Interviewer: The bacterial copper chaperone PCu(A)C presents a chemically mixed surface, with methionines and histidines among polar and charged groups. How does a nanobody bury the greasy parts without stranding the polar ones? We number each chain sequentially, not by an antibody scheme.

The target is: MKRLSFFLIFFSLIASGNANAHIEVSNSWARLIPNGMGALFLEIQNSHSEPDILIKASSPNAKSVMIHKTERKNNITSMQHLMKGINIPANGNISLKPGSYHIMLSGLDKSLELGDKIEVTLEFNKNKSITVQPVLKIKPPIYN

The starting nanobody is: EVQLVESGGGLVQAGGSLRLSCVASGIDVSKNALAWYRQPPGNERDWVATIMDDTIKYADSVKGRFTVSRDNAKNTLYLQMNSLEPEDTATYYCWDIIGTIWGQGTLVTVSS

Predicted structure:
């Protein structure tokens, strides 16, 4: 008789390898855009009593990495490059998500496909850098 | 709310030209990442072109025949399609890449 053993595999996909005690980065993913572009989204949590700044991001998989904010003015949405980075509140969090902040990647390797992981390093003003491995994906079209 | 409305599709003979329009509301076409996609009958959507920060990229299958432009005063993105081939037959969509908003599409039929 074979005994059936259920193995519960807890897969911690997010924050693996993040050793920074004050800053945690989670839920990272990237939208693959054709012809070598991507948009990176993630969550940043600051447990420290002092604020920090996400000052820049870099990737060995991209030629250029830029921090953007979606801005709404007079009911018009536009993207704005944030040259000073993103302020991370003390004891707070910032969400990089569609319609708010995002990180644009340009010059991605043409061999990258949906489901591949890339490496992105986030540099903070006060805390050590954090490296994440977001998965490249595209959301399907939405019909009305 | 963001809306994208495509127009300018129709029936055209091979070798002909069409200009598609994507009129946007709720989004500034000069300040966002936008794309043209097409869906041939019975197939998945294919990427055609992307525009961001005045950088324009084209799929190899349309390079040299299709041109993206915009009119900021009309908040409109254009796709000029020249030297049309039957393989260009598809429904053409405008897409707001970051907001993930699609237009309703405009049908282009290229006859031989």
């Amino acid at each position: 008789m074979k005994r059936l053993s259920f193995f519960l595999i807890f897969f911690s996909l997010i924050a693996s390898g993040n050793a920074n005690a004050h800053i945690e980065v989670s839920n990272s993913w990237a939208r693959l855009i054709p012809n070598g572009m991507g948009a990176l989204f993630l969550e940043i949590q600051n447990s420290h009593s002092e604020p920090d700044i996400l000052i820049k991001a870099s990737s060995p998989n991209a030629k250029s990495v830029m921090i953007h904010k979606t801005e709404r003015k007079n009911n018009i949405t536009s993207m704005q490059h944030l040259m000073k980075g993103i302020n991370i509140p003390a004891n707070g969090n910032i969400s990089l998500k569609p319609g708010s902040y995002h990180i644009m990647l340009s010059g991605l390797d043409k061999s990258l496909e949906l489901g591949d992981k890339i490496e992105v390093t986030l540099e903070f003003n006060k805390n050590k850098s954090i490296t994440v491995q977001p998965v490249l994906k595209i959301k399907p079209p939405i019909y009305n | 709310e963001v809306q994208l409305v495509e127009s300018g599709g129709g029936l055209v003979q091979a070798g002909g030209s069409l200009r598609l329009s994507c009129v946007a509301s709720g989004i500034d076409v000069s300040k966002n990442a936008l794309a043209w996609y097409r869906q041939p009958p019975g197939n998945e959507r294919d990427w055609v072109a992307t525009i961001m920060d005045d950088t324009i990229k084209y799929a190899d299958s349309v390079k040299g025949r299709f041109t993206v432009s915009r009119d900021n005063a009309k908040n409109t993105l254009y796709l000029q399609m020249n030297s049309l081939e039957p393989e260009d037959t598809a429904t053409y969509y405008c897409w707001d890449i970051i907001g993930t908003i699609w237009g309703q599409g405009t049908l282009v039929t290229v006859s031989s």

Designer: Every structure and binding outcome here is computed, and none is measured. The starting design has no reliably predicted position on the target.

Interviewer: The first round is I27M, in the binder's CDR1. Where does it stand against the start?

Designer: About level in predicted binding, so it is not kept. One hydrophobic side chain replaces another, and neither design docks convincingly.

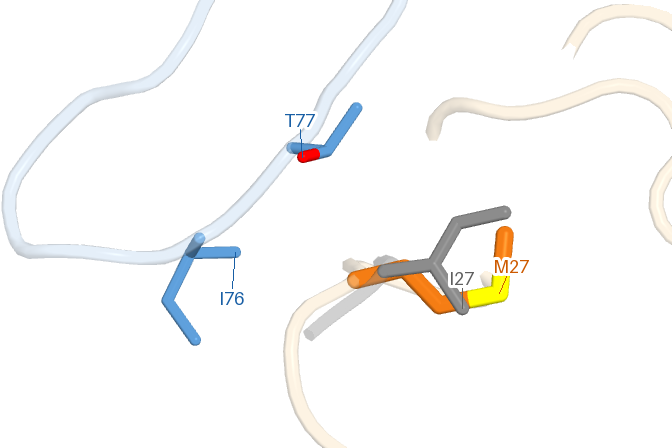
I27M near target I76 and T77, with the old side chain gray, the new one orange and target residues blue. Throughout, dashed lines are the polar contacts of just the one model drawn; some don't hold up in repeat predictions, and the text doesn't count them.

Interviewer: Is D28G+N32T+I97V a better binder?

Designer: No, it is predicted to be poorer. CDR1 loses a charge and an amide, and a CDR3 side chain shortens, but without a trustworthy pose, contacts cannot explain the result.

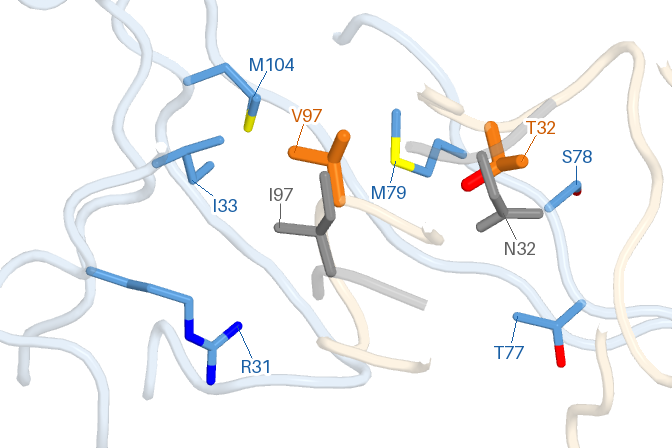
I97V and N32T near target R31, I33 and M79.

Interviewer: What does I27Y+D28E+I98L do to complex formation?

Designer: It is predicted to be disfavoured. CDR1 grows bulkier and a CDR3 side chain branches differently, with still no dependable interface to interpret.

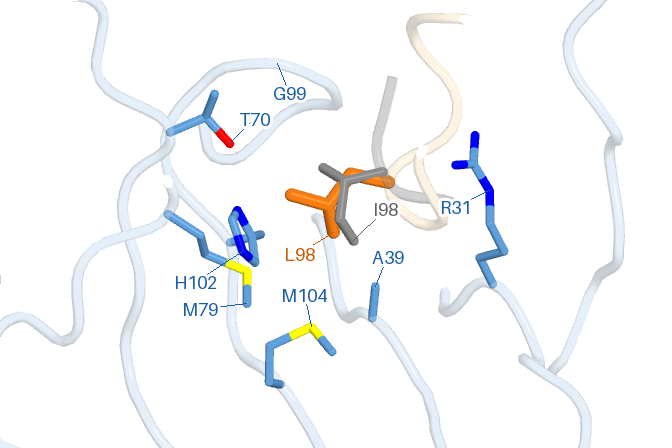
I98L near target M79, H102 and M104.

Interviewer: Does T100P compromise binding?

Designer: No, it is a predicted improvement and becomes the best design so far. A credible pose appears, with the CDR3 proline against target R31. Proline restricts the backbone, so it may hold the loop in a useful shape.

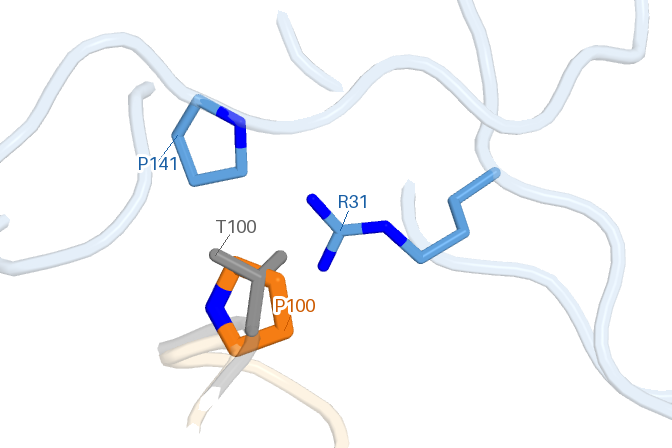
T100P near target R31 and P141.

Interviewer: Does adding K57Y, in CDR2, make it bind more tightly?

Designer: No, predicted binding is weaker. The lysine rests against target N35, and with tyrosine the pose becomes uncertain. That one contact does not explain why.

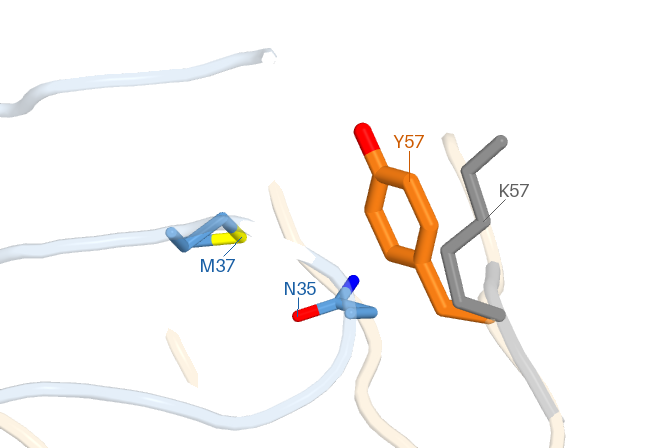
K57Y laid onto the earlier design's pose, near target N35 and M37.

Interviewer: Where does G26N+I27Q+K57Q stand against the T100P design?

Designer: Behind it in the predictions, with no clear pose. Binder G26 had hydrogen-bonded to target T77 through its backbone, I27 had packed against that threonine, and K57 had met target N35. Glutamine may be a poor substitute for the isoleucine's greasy contact, but no change is isolated.

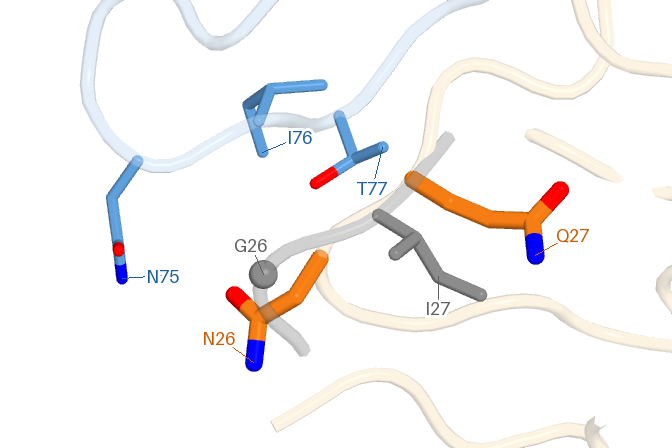
G26N and I27Q near target N75, I76 and T77.

Interviewer: Is G26L+T50Y+I97T a better binder?

Designer: No, it is predicted to be far poorer, and the docking is unreliable. Binder T50 only grazed target N35 and M37, while I97 leaned on target I33 and bonded to target R31 through its backbone. Threonine would bring a hydroxyl to that hydrophobic contact, though either bulky addition could also be responsible.

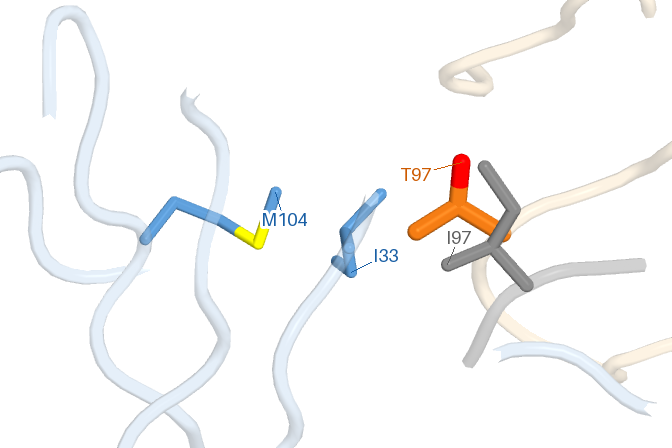
I97T near target I33 and M104.

Interviewer: What about complex formation with G26H+I97D+I98F?

Designer: It is predicted to be strongly disfavoured, with no settled pose. Binder I98 had nestled against target M79, H102 and M104. A ring might crowd that spot, and aspartate at 97 would put a charge beside target I33.

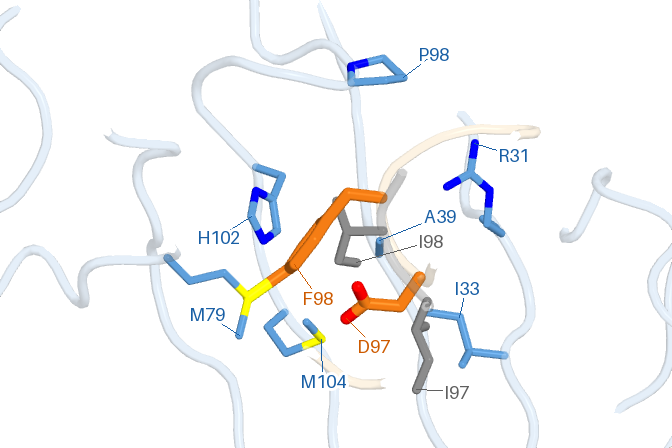
I98F and I97D near target R31, I33, M79 and H102.

Interviewer: Does G26N+K31Y+I98S compromise binding?

Designer: Yes, severely, in the model, which no longer places the binder reliably. Binder K31 had lain against target S78 and paired backbones with target M79. Tyrosine could disturb that, while serine at 98 gives up most of a hydrophobic side chain.

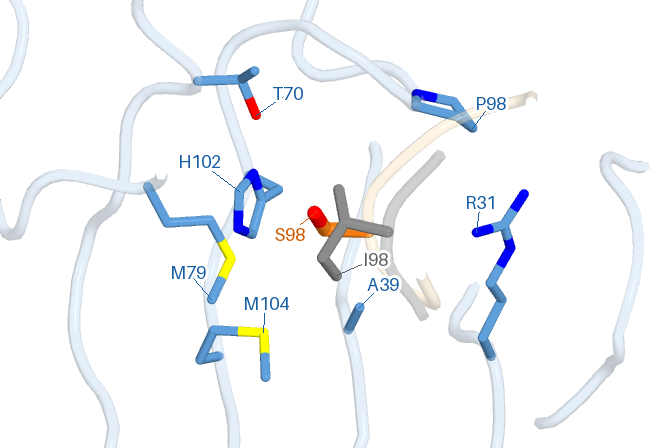
I98S near target M79, H102 and M104.

Interviewer: Does G26V+K31V+A33I bind more tightly?

Designer: No, predicted binding is far weaker and the pose is lost. Binder G26 and K31 supplied backbone hydrogen bonds, while A33 just brushed target M79. The new residues all branch close to the backbone, which might distort CDR1.

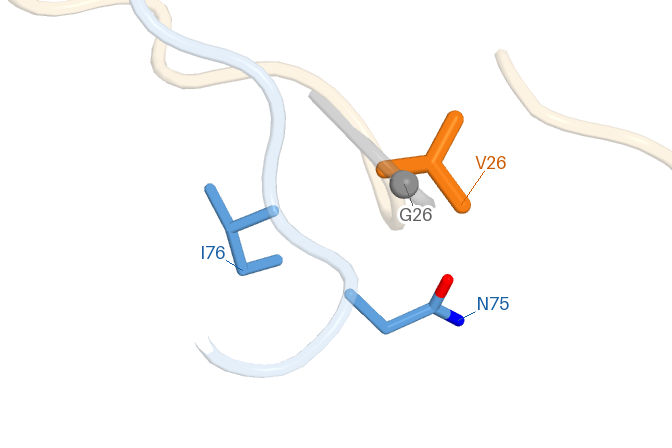
G26V near target N75 and I76.

Interviewer: Where does G26D+M52L+P100E stand?

Designer: Behind the best design so far, with no convincing predicted complex. It adds acidic groups, replaces the CDR2 methionine touching target M37 and M104, and removes the proline on target R31. Losing a proline that helped by itself plausibly contributes.

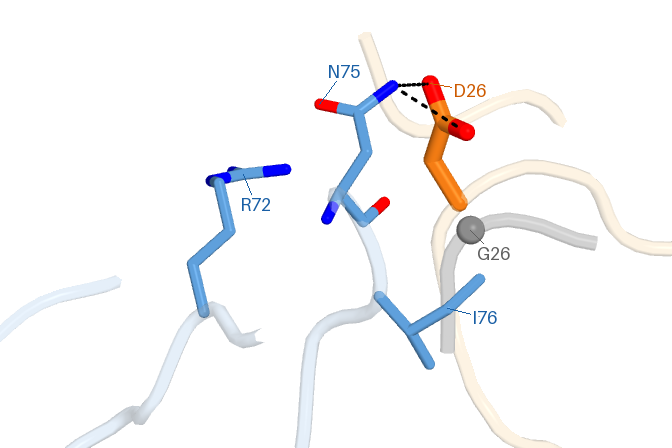
G26D near target R72, N75 and I76.

Interviewer: Is G26N+D28E+I98R a better binder?

Designer: No, it is predicted to be far poorer, again without a firm pose. Binder D28, like G26, had paired backbones with target T77. Arginine at 98 would put a positive charge among target methionines and near target R31, a plausible but unproven cause.

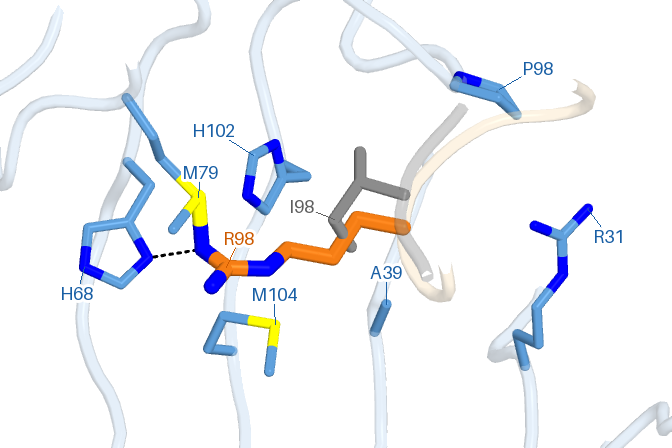
I98R near target R31, M79, H102 and M104.

Interviewer: How does G26N+M52F+K57Y affect complex formation?

Designer: It is predicted to be strongly favoured, making this the best design so far. Binder F52 keeps the methionine's contacts with target M37 and M104 and adds M66 and M79; aromatic rings pack well against methionine sulfur. Binder N26 retains backbone pairing with target T77 and gains a hydrogen bond to target N75, while Y57 stays on target N35. Elsewhere, binder N32 now bonds to the backbone of target M79, and T50 to target N35. K57Y hurt alone, so its effect may depend on context, or the other changes may outweigh it.

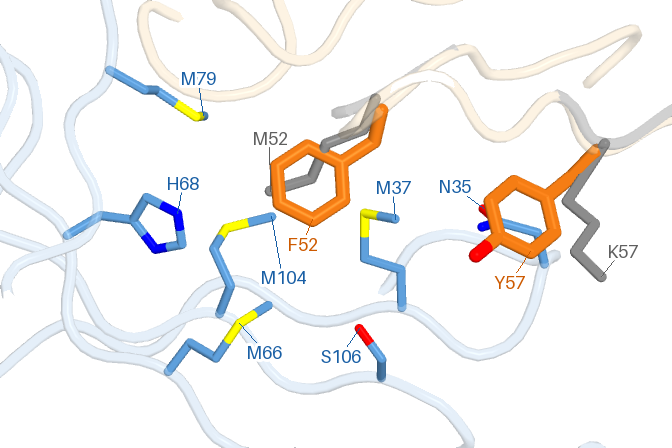
M52F and K57Y near target N35, M37, M66, M79 and M104.

Interviewer: Does I97L+I98P+G99F compromise binding from there?

Designer: Yes, the predicted loss is large, and the pose dissolves. Binder I97 and I98 both made backbone hydrogen bonds to target R31, and G99 lightly touched target P98. Adding a proline and replacing a flexible glycine could reshape this stretch of CDR3.

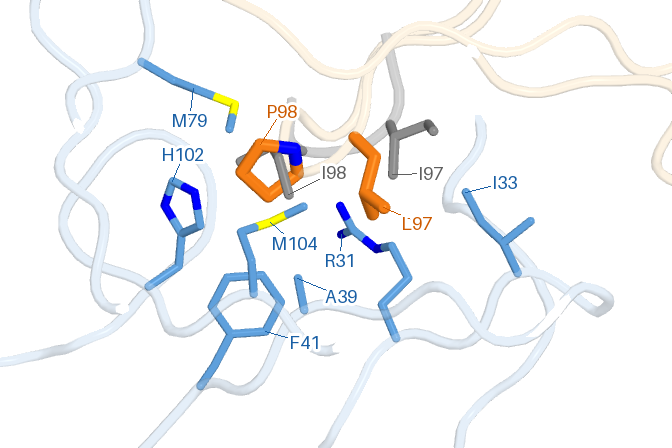
I98P and I97L near target R31, I33, M79 and H102.

Interviewer: Does F52L bind more tightly?

Designer: No, predicted binding is far weaker. Leucine keeps target M37 but loses M66, M79 and M104. The hydrogen bonds from binder T50 to target N35 and binder I98 to target R31 also vanish. This single change suggests that hydrophobicity is not enough: the ring's reach and flat face seem to matter.

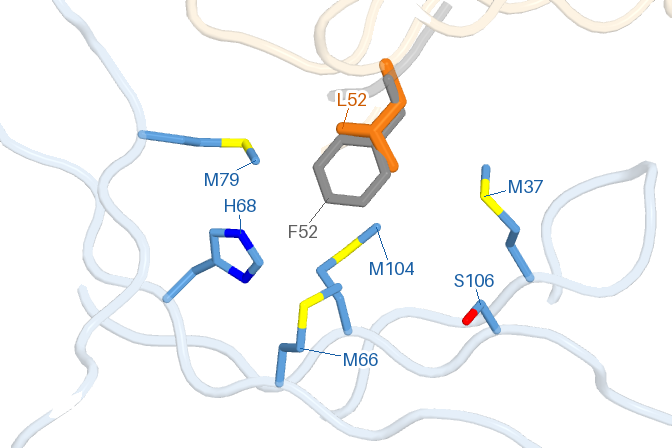
F52L near target M37, M66, M79 and M104.

Interviewer: Where does N32S+A33F+I97V stand?

Designer: Ahead in predicted binding, so it becomes the best design so far. Where alanine hardly reached target M79, binder F33 covers target I33, M37, M79 and M104. Binder V97 keeps its backbone bond to target R31 and packs against both R31 and I33. There are costs: binder S32 gives up the asparagine's hydrogen bonds to the target backbone, and I98 leaves target M79. The new ring may repay those losses, but it is not tested alone.

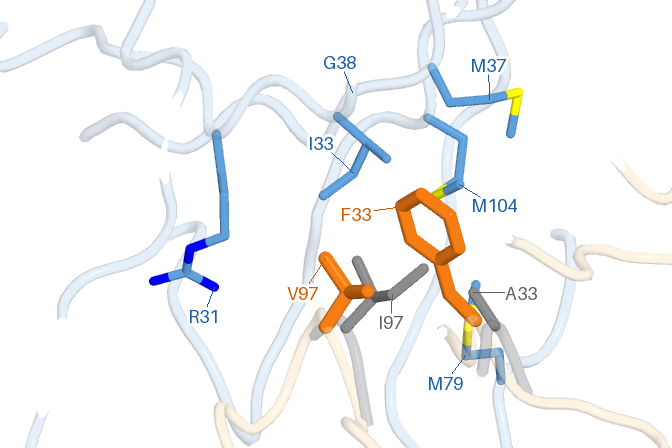
A33F and I97V near target R31, I33, M37, M79 and M104.

Interviewer: Is N26G+Y57K+I98M a better binder?

Designer: No, it is predicted to be far poorer. Glycine drops the bond to target N75, and lysine loses the tyrosine's contact with target M37. Binder M98 reaches beyond target H102 to A39, F41 and M104, yet binder W47 and W95 come off target I33, and V97 stops packing on target R31. A gain at one spot may come with a poorer overall fit.

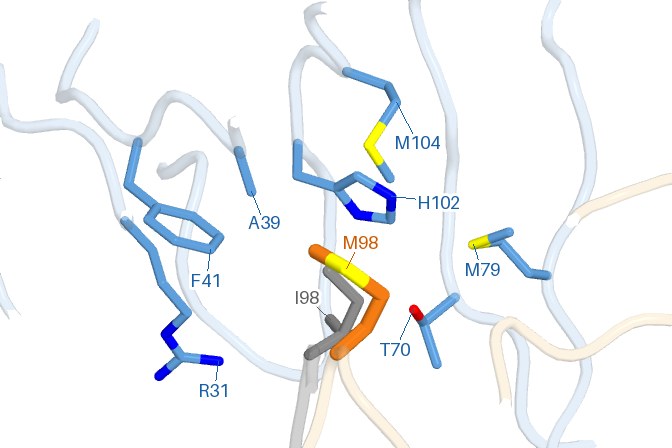
I98M near target A39, F41, H102 and M104.

Interviewer: What does S32Y do to complex formation?

Designer: It is predicted to be strongly disfavoured. Serine scarcely touched target M79, whereas tyrosine lies across target T77, S78 and M79. But binder I27 leaves target T77, and F33 slips off target I33 and M37 toward H68. Although binder T50 and F52 gain methionine contacts, the extra bulk seems to shift a well-seated CDR1.

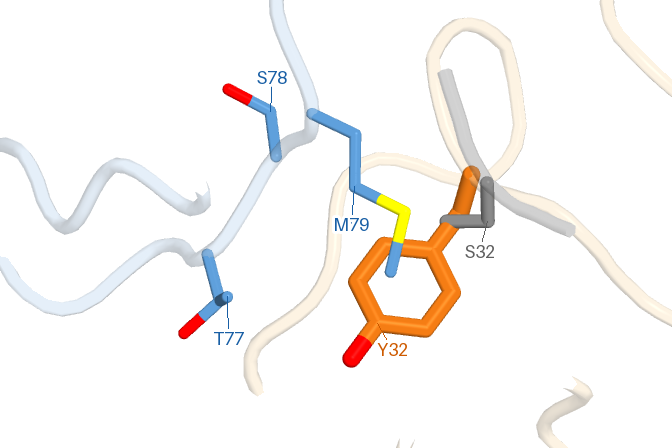
S32Y near target T77, S78 and M79.

Interviewer: Which design is best overall?

Designer: The one carrying G26N+N32S+A33F+M52F+K57Y+I97V+T100P. It has a confidently modelled interface and is predicted to bind far better than the start.

Its sequence is: EVQLVESGGGLVQAGGSLRLSCVASNIDVSKSFLAWYRQPPGNERDWVATIFDDTIYYADSVKGRFTVSRDNAKNTLYLQMNSLEPEDTATYYCWDVIGPIWGQGTLVTVSS

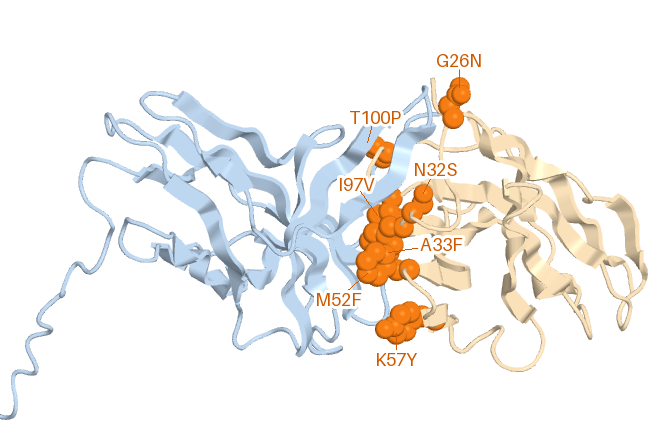
The final complex, with the target pale blue, the binder pale orange and side chains that differ from the start as orange spheres.

Interviewer: So what does this target want from a binder?

Designer: The predictions favour aromatic rings at binder positions 33 and 52, covering target M37, M79 and M104, with the firmest evidence at 52. Around them, binder N26, D28 and K31 pair backbones with target T77 and M79, I27 packs on T77, and N26 also bonds to target N75. Binder Y57 meets target N35 and M37, though it helps only as part of a combination, if at all.

In CDR3, they favour proline at 100 against target R31, a compact hydrophobic residue at 97 beside target I33, and isoleucine at 98 on target H102. The unchanged binder residues W47 and W95 also cover target I33, while Y37 and W102 rest on target P140.

They argue against leucine at 52 and a large ring at 32. Polar residues at 97 and any replacement at 98 also fare badly, though only ever alongside other changes. Above all, avoid chasing extra contacts that unseat the ones already holding the interface.